Q: What is the target, and where does the binder sit?

A: It is the ATP synthase epsilon chain from an unclassified Leptospira, possibly just one domain of it. The binder, a nanobody, sits on a face made mostly of beta strands.

Q: The target sequence is: MSEATNVKTLKLSILSPERNLFTGEASSVIVPGEVGSFGIYPNHAPLIASMDVGIIQIRLLDGETIKMVVDGGFVEVKNGYVNILADSADTIDTIDAKVVEAKLAEISKEPASSHKVKEIKKAKTRILLKQN

The starting nanobody is: EVQLAESGGGLVEPGGSLRLSCAASGRISDNTVMGWGRQAPGKQRELVATIFASGFLYYVDSVKGRFTISRDNAKNTVYLQMNSLKPEDTAVYYCNAYEIRRGGQAPPSWGQGTQVTVSS

A model of the two together, with the target as the first chain:
């Protein structure tokens, strides 16, 4: 069975408060759920889930992938639509590794808190995406 | 290749209401994500409200409960009802459209904008 033009796809939209990060068809998307990353495929059951800080990976129909960092938010899956609302996001093009590393060093000096843990995760995730 | 034309902006006192309209000149499919952004002087453009192709609605926190986005498919028109307007809502409001396509990411369409000014 070949991959014909009638193969079901996801209708994916990813927004942040500043802009639309992606709108298009995809064969799958991996999202960073709060209990772990999970994949969404065209026949996925309806779902609303919170996201943690992590990397979204979009697989396009031609096999190419797109990656971006999100700083939490949520995902809605319904009838082949996948709607992602990110609290904030970055792509490889918008990450300045020096700025992120300086921020990480500054954050690391703060007292222990849940805020600090999250800010460290945001910084480390961006560094990881930039290096790959 | 959709062209978007906004209307309905103007000068209004705080607490007032305006209804913005965005007429599309081309075909709008069921797979089109439509919405509104705004840009205040000296600030970056931000998304204000979006109707996803699924019908799901997004609003930026600062307008929740005051603004309502809606769509009339028969007229190829998207509306933004703005109630309880505040001086901070002063901006040029732009209509946008993003079409879901098989061949990759859809380029956005943006209108020319309509000025909304909230001042006593």
């Amino acid at each position: 069975m070949s991959e014909a033009t009638n193969v079901k796809t996801l209708k994916l939209s990813i927004l942040s408060p500043e802009r639309n990060l992606f709108t298009g068809e995809a064969s799958s998307v991996i999202v960073p759920g709060e209990v772990g990353s999970f994949g969404i495929y065209p026949n996925h059951a309806p779902l609303i889930a919170s996201m943690d800080v992590g990397i979204i990976q979009i697989r396009l129909l031609d096999g190419e992938t797109i990656k971006m960092v999100v700083d939490g938010g949520f995902v809605e899956v319904k009838n082949g639509y996948v709607n992602i609302l990110a609290d904030s996001a970055d792509t490889i093009d918008t990450i300045d590794a020096k700025v992120v590393e300086a921020k990480l060093a500054e954050i690391s000096k703060e007292p222990a808190s849940s805020h600090k843990v999250k800010e460290i995760k945001k910084a480390k995730t961006r560094i990881l995406l930039k290096q790959n | 290749e959709v062209q978007l034309a906004e209307s309905g902006g103007g000068l209004v006192e705080p607490g007032g209401s305006l209804r913005l309209s965005c007429a599309a000149s081309g075909r709008i499919s069921d797979n089109t994500v439509m919405g509104w952004g705004r840009q205040a002087p000296g600030k970056q453009r931000e998304l204000v409200a979006t109707i996803f192709a699924s019908g799901f609605l997004y609003y930026v926190d600062s307008v929740k409960g005051r603004f309502t986005i809606s769509r009339d498919n028969a007229k190829n028109t998207v509306y933004l009802q703005m109630n309880s307007l505040k001086p901070e809502d002063t901006a040029v409001y732009y209509c946008n459209a993003y079409e879901i396509r098989r061949g990759g990411q859809a380029p956005p369409s943006w209108g020319q904008g309509t000025q909304v000014t909230v001042s006593s």

How should I read the results?

A: Every structure and outcome here is a prediction, with no binding measurements behind it. Numbering is sequential along each chain, not by an antibody scheme. Mutations are always in the binder, and each mutant is built on and compared with the best design so far.

Q: What does R101E do in CDR3, where R101 makes a backbone hydrogen bond with target E25?

A: The modelled interface deteriorates, so R101 stays. The binder shifts, losing that bond, and E101 only grazes target T23. Repulsion from the acidic E25 may be responsible.

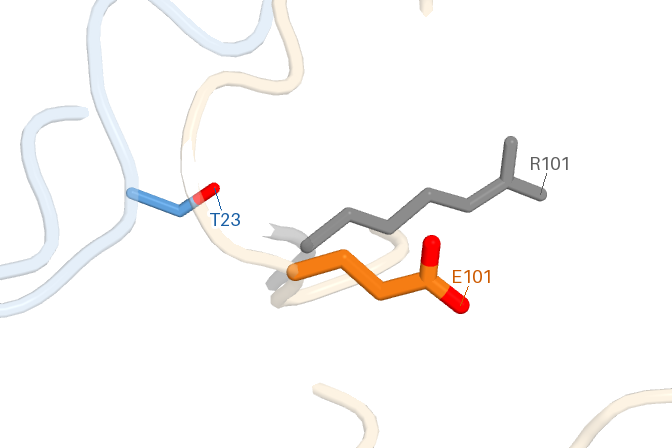
R101E near target T23, with the old side chain gray, the new one orange and target residues blue. In every panel, a dashed line is a polar contact in that particular model; the text goes by what most predictions agree on, which may be fewer bonds.

Q: And I100Y? I100 lies against target K11, G24 and E25.

A: The modelled interface improves, and Y100 is kept. It contacts target K11, L12, T23, G24 and Y81, and hydrogen-bonds to S13. The broad ring probably covers this surface better than isoleucine can.

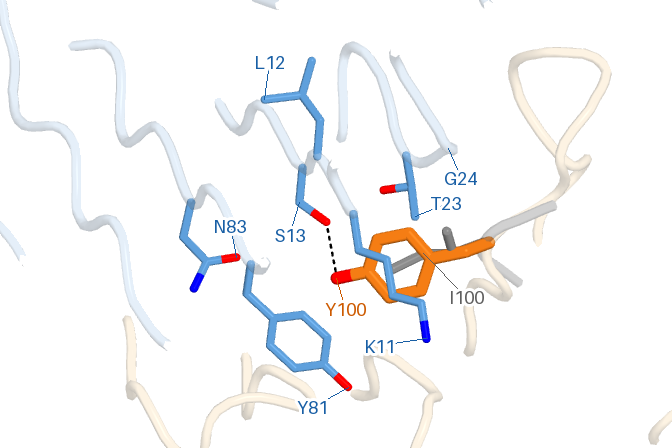
I100Y with target K11, S13, T23 and Y81.

Q: In CDR2, F52 rests on target S13, L15, N83 and L85. What about F52W?

A: The modelled interface deteriorates sharply, and F52 stays. No reliable binding position emerges, perhaps because the larger indole cannot fit where the phenyl ring does.

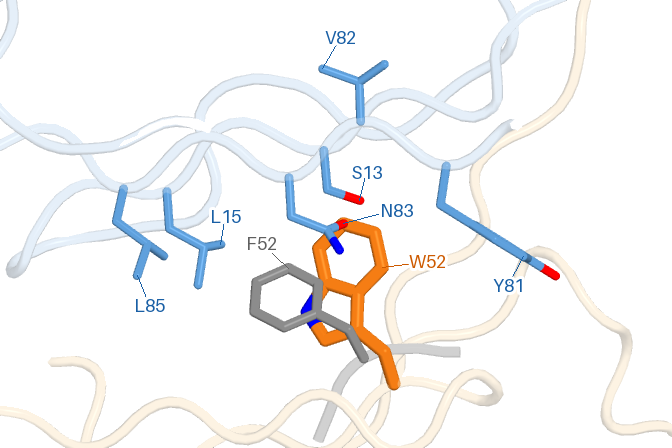
F52W with target S13, L15, N83 and L85.

Q: Y100 covers the patch around target K11, and Q105 touches target F22. How does Y100E/Q105L fare?

A: The pair is dropped, as the modelled interface deteriorates. The nanobody docks differently, with E100 salt-bridged to target K78 and L105 against target N83. Losing the ring may matter, but the two effects cannot be separated.

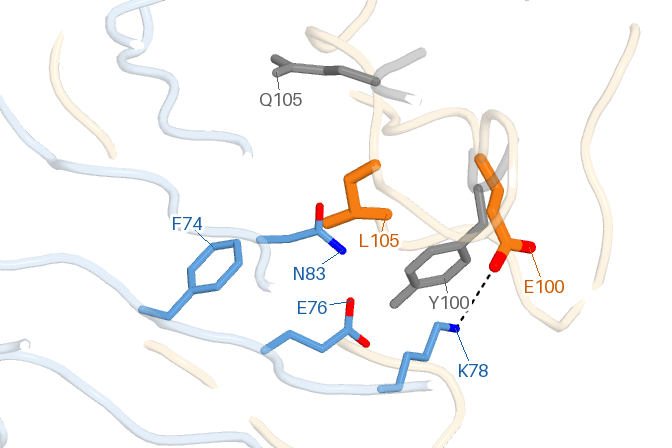
Y100E/Q105L with target K78 and N83.

Q: What about N31D/S54T? N31, in CDR1, touches target K11 and hydrogen-bonds to Y81, while S54 touches target Y81 and hydrogen-bonds to N83.

A: Here the modelled interface improves, and both carry forward. D31 keeps the Y81 bond and forms a salt bridge with target K11. T54 hydrogen-bonds to target E76 as well as N83, and nestles against E76, K78 and Y81. Charge pairing and threonine's extra methyl could each contribute.

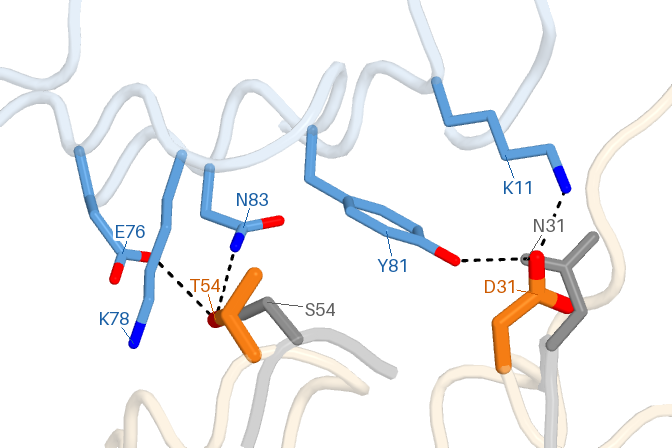
N31D/S54T with target K11, E76, K78, Y81 and N83.

Q: F56 contacts target E76 and L85, while R102 touches target L61 and salt-bridges to E25. What comes of F56W/R102L?

A: The modelled interface is essentially unchanged, so neither is adopted. W56 adds contacts with target F74 and N83, while L102 still touches E25 but loses L61 and the salt bridge. A gain and a loss may cancel.

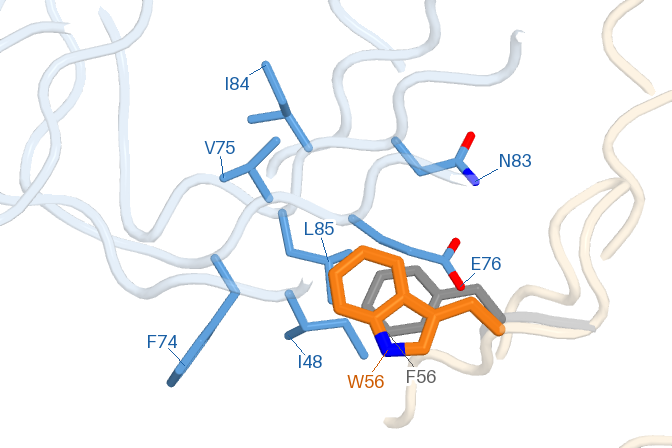
F56W with target F74, E76, N83 and L85.

Q: And F56W alone, at that same spot by target E76 and L85?

A: The modelled interface improves, and W56 joins the best design so far. Its larger ring spans target F74, E76, N83 and L85. This suggests that R102L offsets the gain in the paired mutant, probably by giving up the salt bridge.

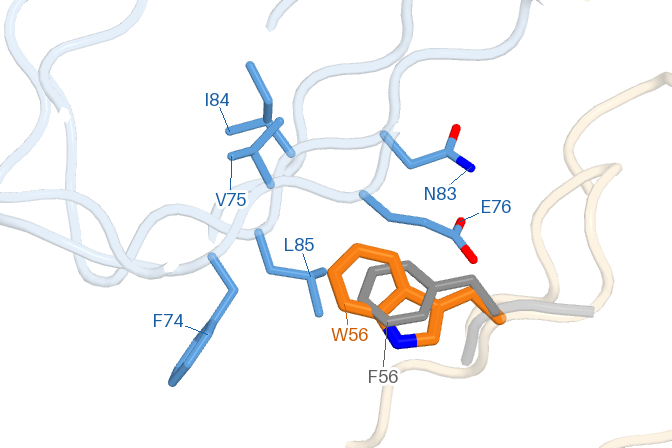
F56W with target F74, E76, N83 and L85.

Q: Q105 now touches target F22 and hydrogen-bonds to the backbone of T23. What does Q105N do?

A: It makes the modelled interface deteriorate greatly and is set aside. The binder moves, N105 bonds to target R19 and the N20 backbone, and framework residue L47 loses contact with target L15, E18 and R19. In this setting, the shorter amide may be unable to reach its old partner.

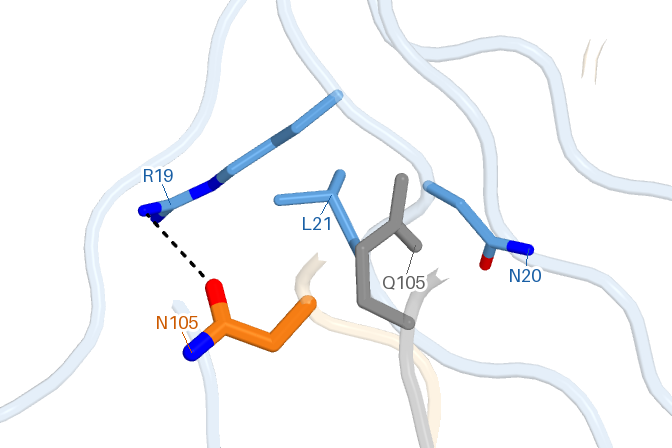
Q105N with target R19, N20 and L21.

Q: Y58 lies on target L15 and L85, and Y98 on target N20 and T23. What about Y58R/Y98L?

A: The modelled interface deteriorates badly, so both tyrosines stay. In a shifted pose, R58 salt-bridges to target D87 and L98 meets target S13, L15 and N83, while binder D31 loses K11 and Y81. The new contacts apparently do not make up for the displacement, which either mutation might cause.

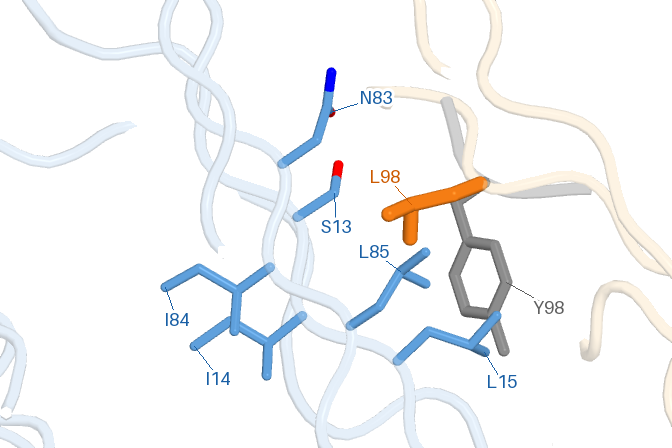
Y98L with target S13, L15 and N83.

Q: A53 touches target Y81. How does A53T compare?

A: With threonine the modelled interface deteriorates, and alanine is retained. T53 touches the same Y81, so the contacts do not explain the loss.

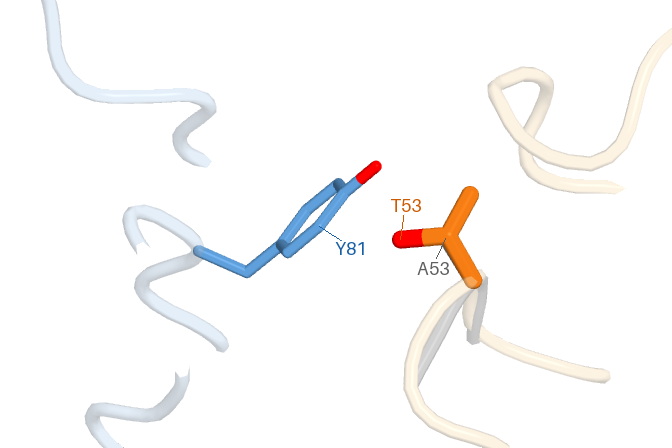
A53T with target Y81.

Q: What about F52L/L57D? F52 sits on target S13, L15, N83 and L85, and L57 just brushes L85.

A: The modelled interface deteriorates, and neither is kept. L52 holds only target L15 and N83, D57 makes no lasting contact, and binder D31 loses its bond to Y81. Leucine may underfill the space, though the new charge could also matter.

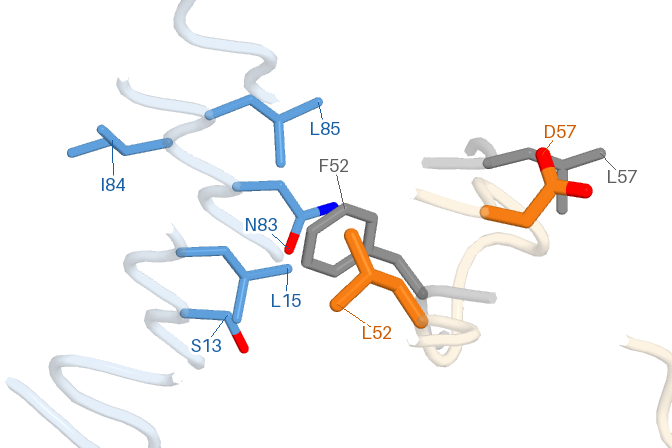
F52L/L57D with target S13, L15, N83 and L85.

Q: And Y100K/Q105R, replacing the ring near target K11 and Y81 and the amide at target F22 and T23?

A: A large deterioration of the modelled interface rules the pair out. No dependable pose is found. Lysine beside target K11 could be repelled, but R105 may share the blame.

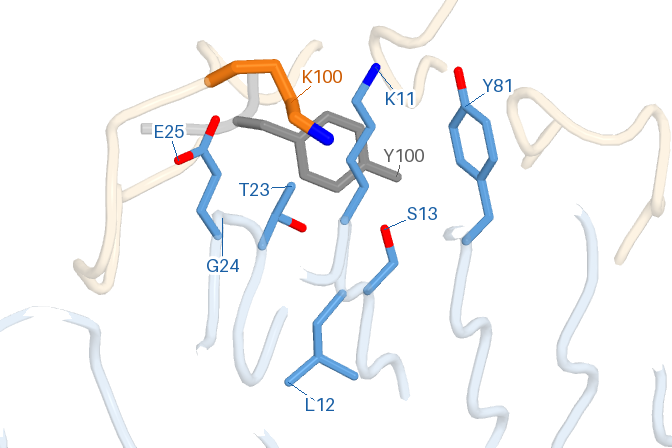
Y100K with target K11, T23, G24 and Y81.

Q: Y98 contacts target N20 and T23, and Q105 contacts target F22 and the T23 backbone. What does Y98T/Q105N give?

A: The modelled interface improves, making this the best design so far. T98 touches T23, N105 preserves glutamine's contacts, and binder P108 now meets target N20. Since Q105N alone fares so poorly, Y98T changes its effect, perhaps by making room for CDR3 to settle. Y98T is not tested alone.

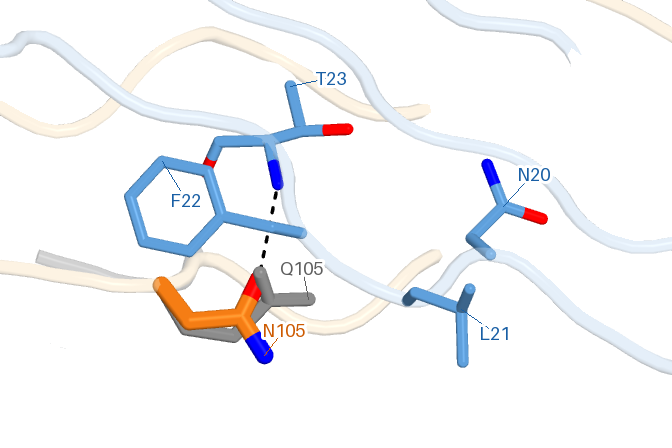
Q105N with target N20, F22 and T23.

Q: T54 hydrogen-bonds to target E76 and N83, and G104 skims target F22, T23, G24 and L60. How about T54F/G104F?

A: The modelled interface deteriorates steeply, and both are discarded. The pose moves, F54 contacts only Y81, F104 hardly reaches F22, and binder R102 loses its salt bridge. Phenylalanine cannot supply threonine's hydrogen bonds, and replacing glycine may distort the loop.

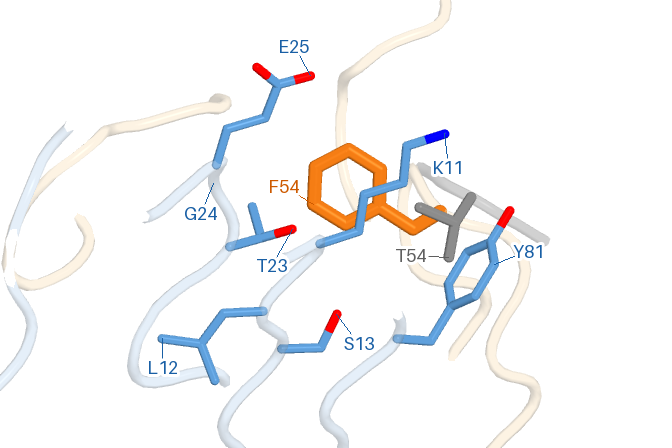
T54F with target K11, S13, T23 and Y81.

Q: V33 lightly touches target S13, and N105 contacts target F22 and the T23 backbone. What follows from V33G/N105L?

A: Again the modelled interface deteriorates by a wide margin, so neither carries forward. G33 has no stable target contact, and L105 keeps F22 but lacks the hydrogen bond. That missing bond or a loosened CDR1 could be responsible.

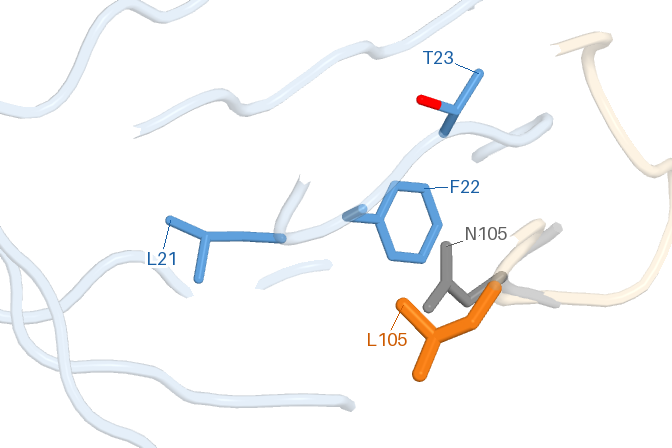
N105L with target L21, F22 and T23.

Q: What about T54E, where threonine bonds to target E76 and N83 and touches K78 and Y81?

A: T54 stays, because the modelled interface deteriorates. E54 bonds to target N79 instead, and binder W56 slips off target F74 and L85. A longer, acidic side chain probably sits poorly beside E76.

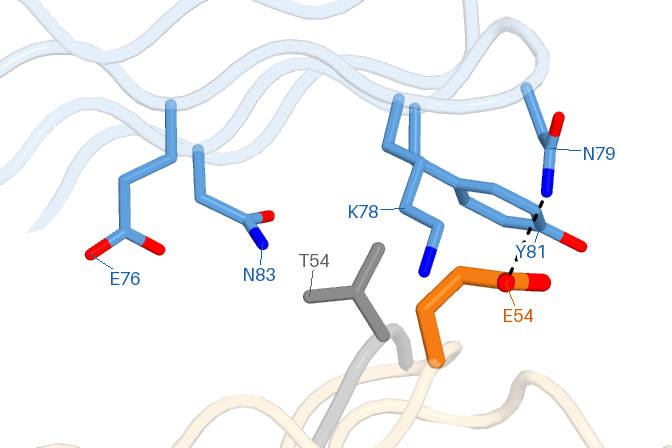
T54E with target E76, N79, Y81 and N83.

Q: T98 touches target T23. What does T98W do?

A: The modelled interface deteriorates, leaving T98 in place. W98 reaches both target N20 and T23, as tyrosine does. The loss fits the idea that a large ring here crowds CDR3 when N105 is present.

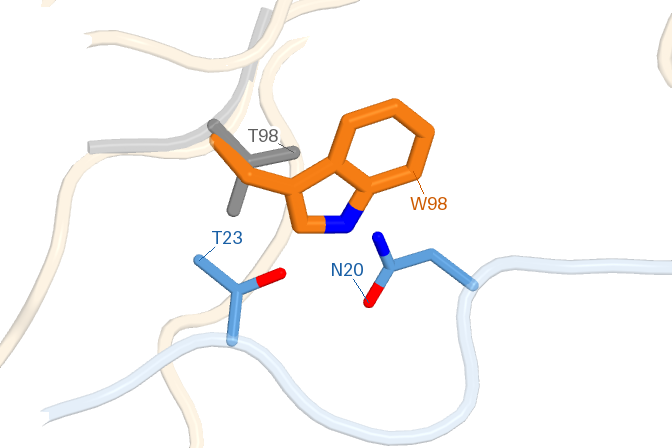
T98W with target N20 and T23.

Q: Which design is best overall?

A: The one carrying N31D/S54T/F56W/Y98T/I100Y/Q105N. Its modelled interface is greatly improved over the start and is predicted with confidence.

Its sequence is: EVQLAESGGGLVEPGGSLRLSCAASGRISDDTVMGWGRQAPGKQRELVATIFATGWLYYVDSVKGRFTISRDNAKNTVYLQMNSLKPEDTAVYYCNATEYRRGGNAPPSWGQGTQVTVSS

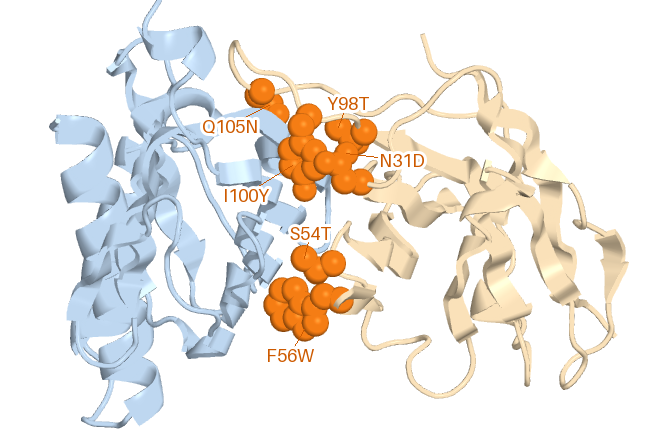
The final complex, with the target pale blue, the binder pale orange and side chains that differ from the start as orange spheres.

Q: What does this target want from a binder?

A: The predictions favor aromatic rings sized to their sites: binder F52 over target L15 and L85, W56 across target F74 and E76, and Y100 between target K11, T23 and Y81. Binder L47, T50 and Y58 also cover the two leucines, though their individual roles are not isolated.

Around these, the models favor matched polar groups: D31 by target K11, R102 by target E25, and a small hydroxyl side chain, T54, bonding to target E76 and N83. Binder R101 and A106 add backbone bonds to target E25 and T23. Position 53 does better as alanine than threonine, and N105, bonded to the T23 backbone, is favored only alongside the small T98.

They disfavor tryptophan at 52, glutamate at 54 or 101, and a large ring at 98 with N105. Paired mutations also caution, less directly, against charge at 100, bulk at 54 or 104, and leucine at 105.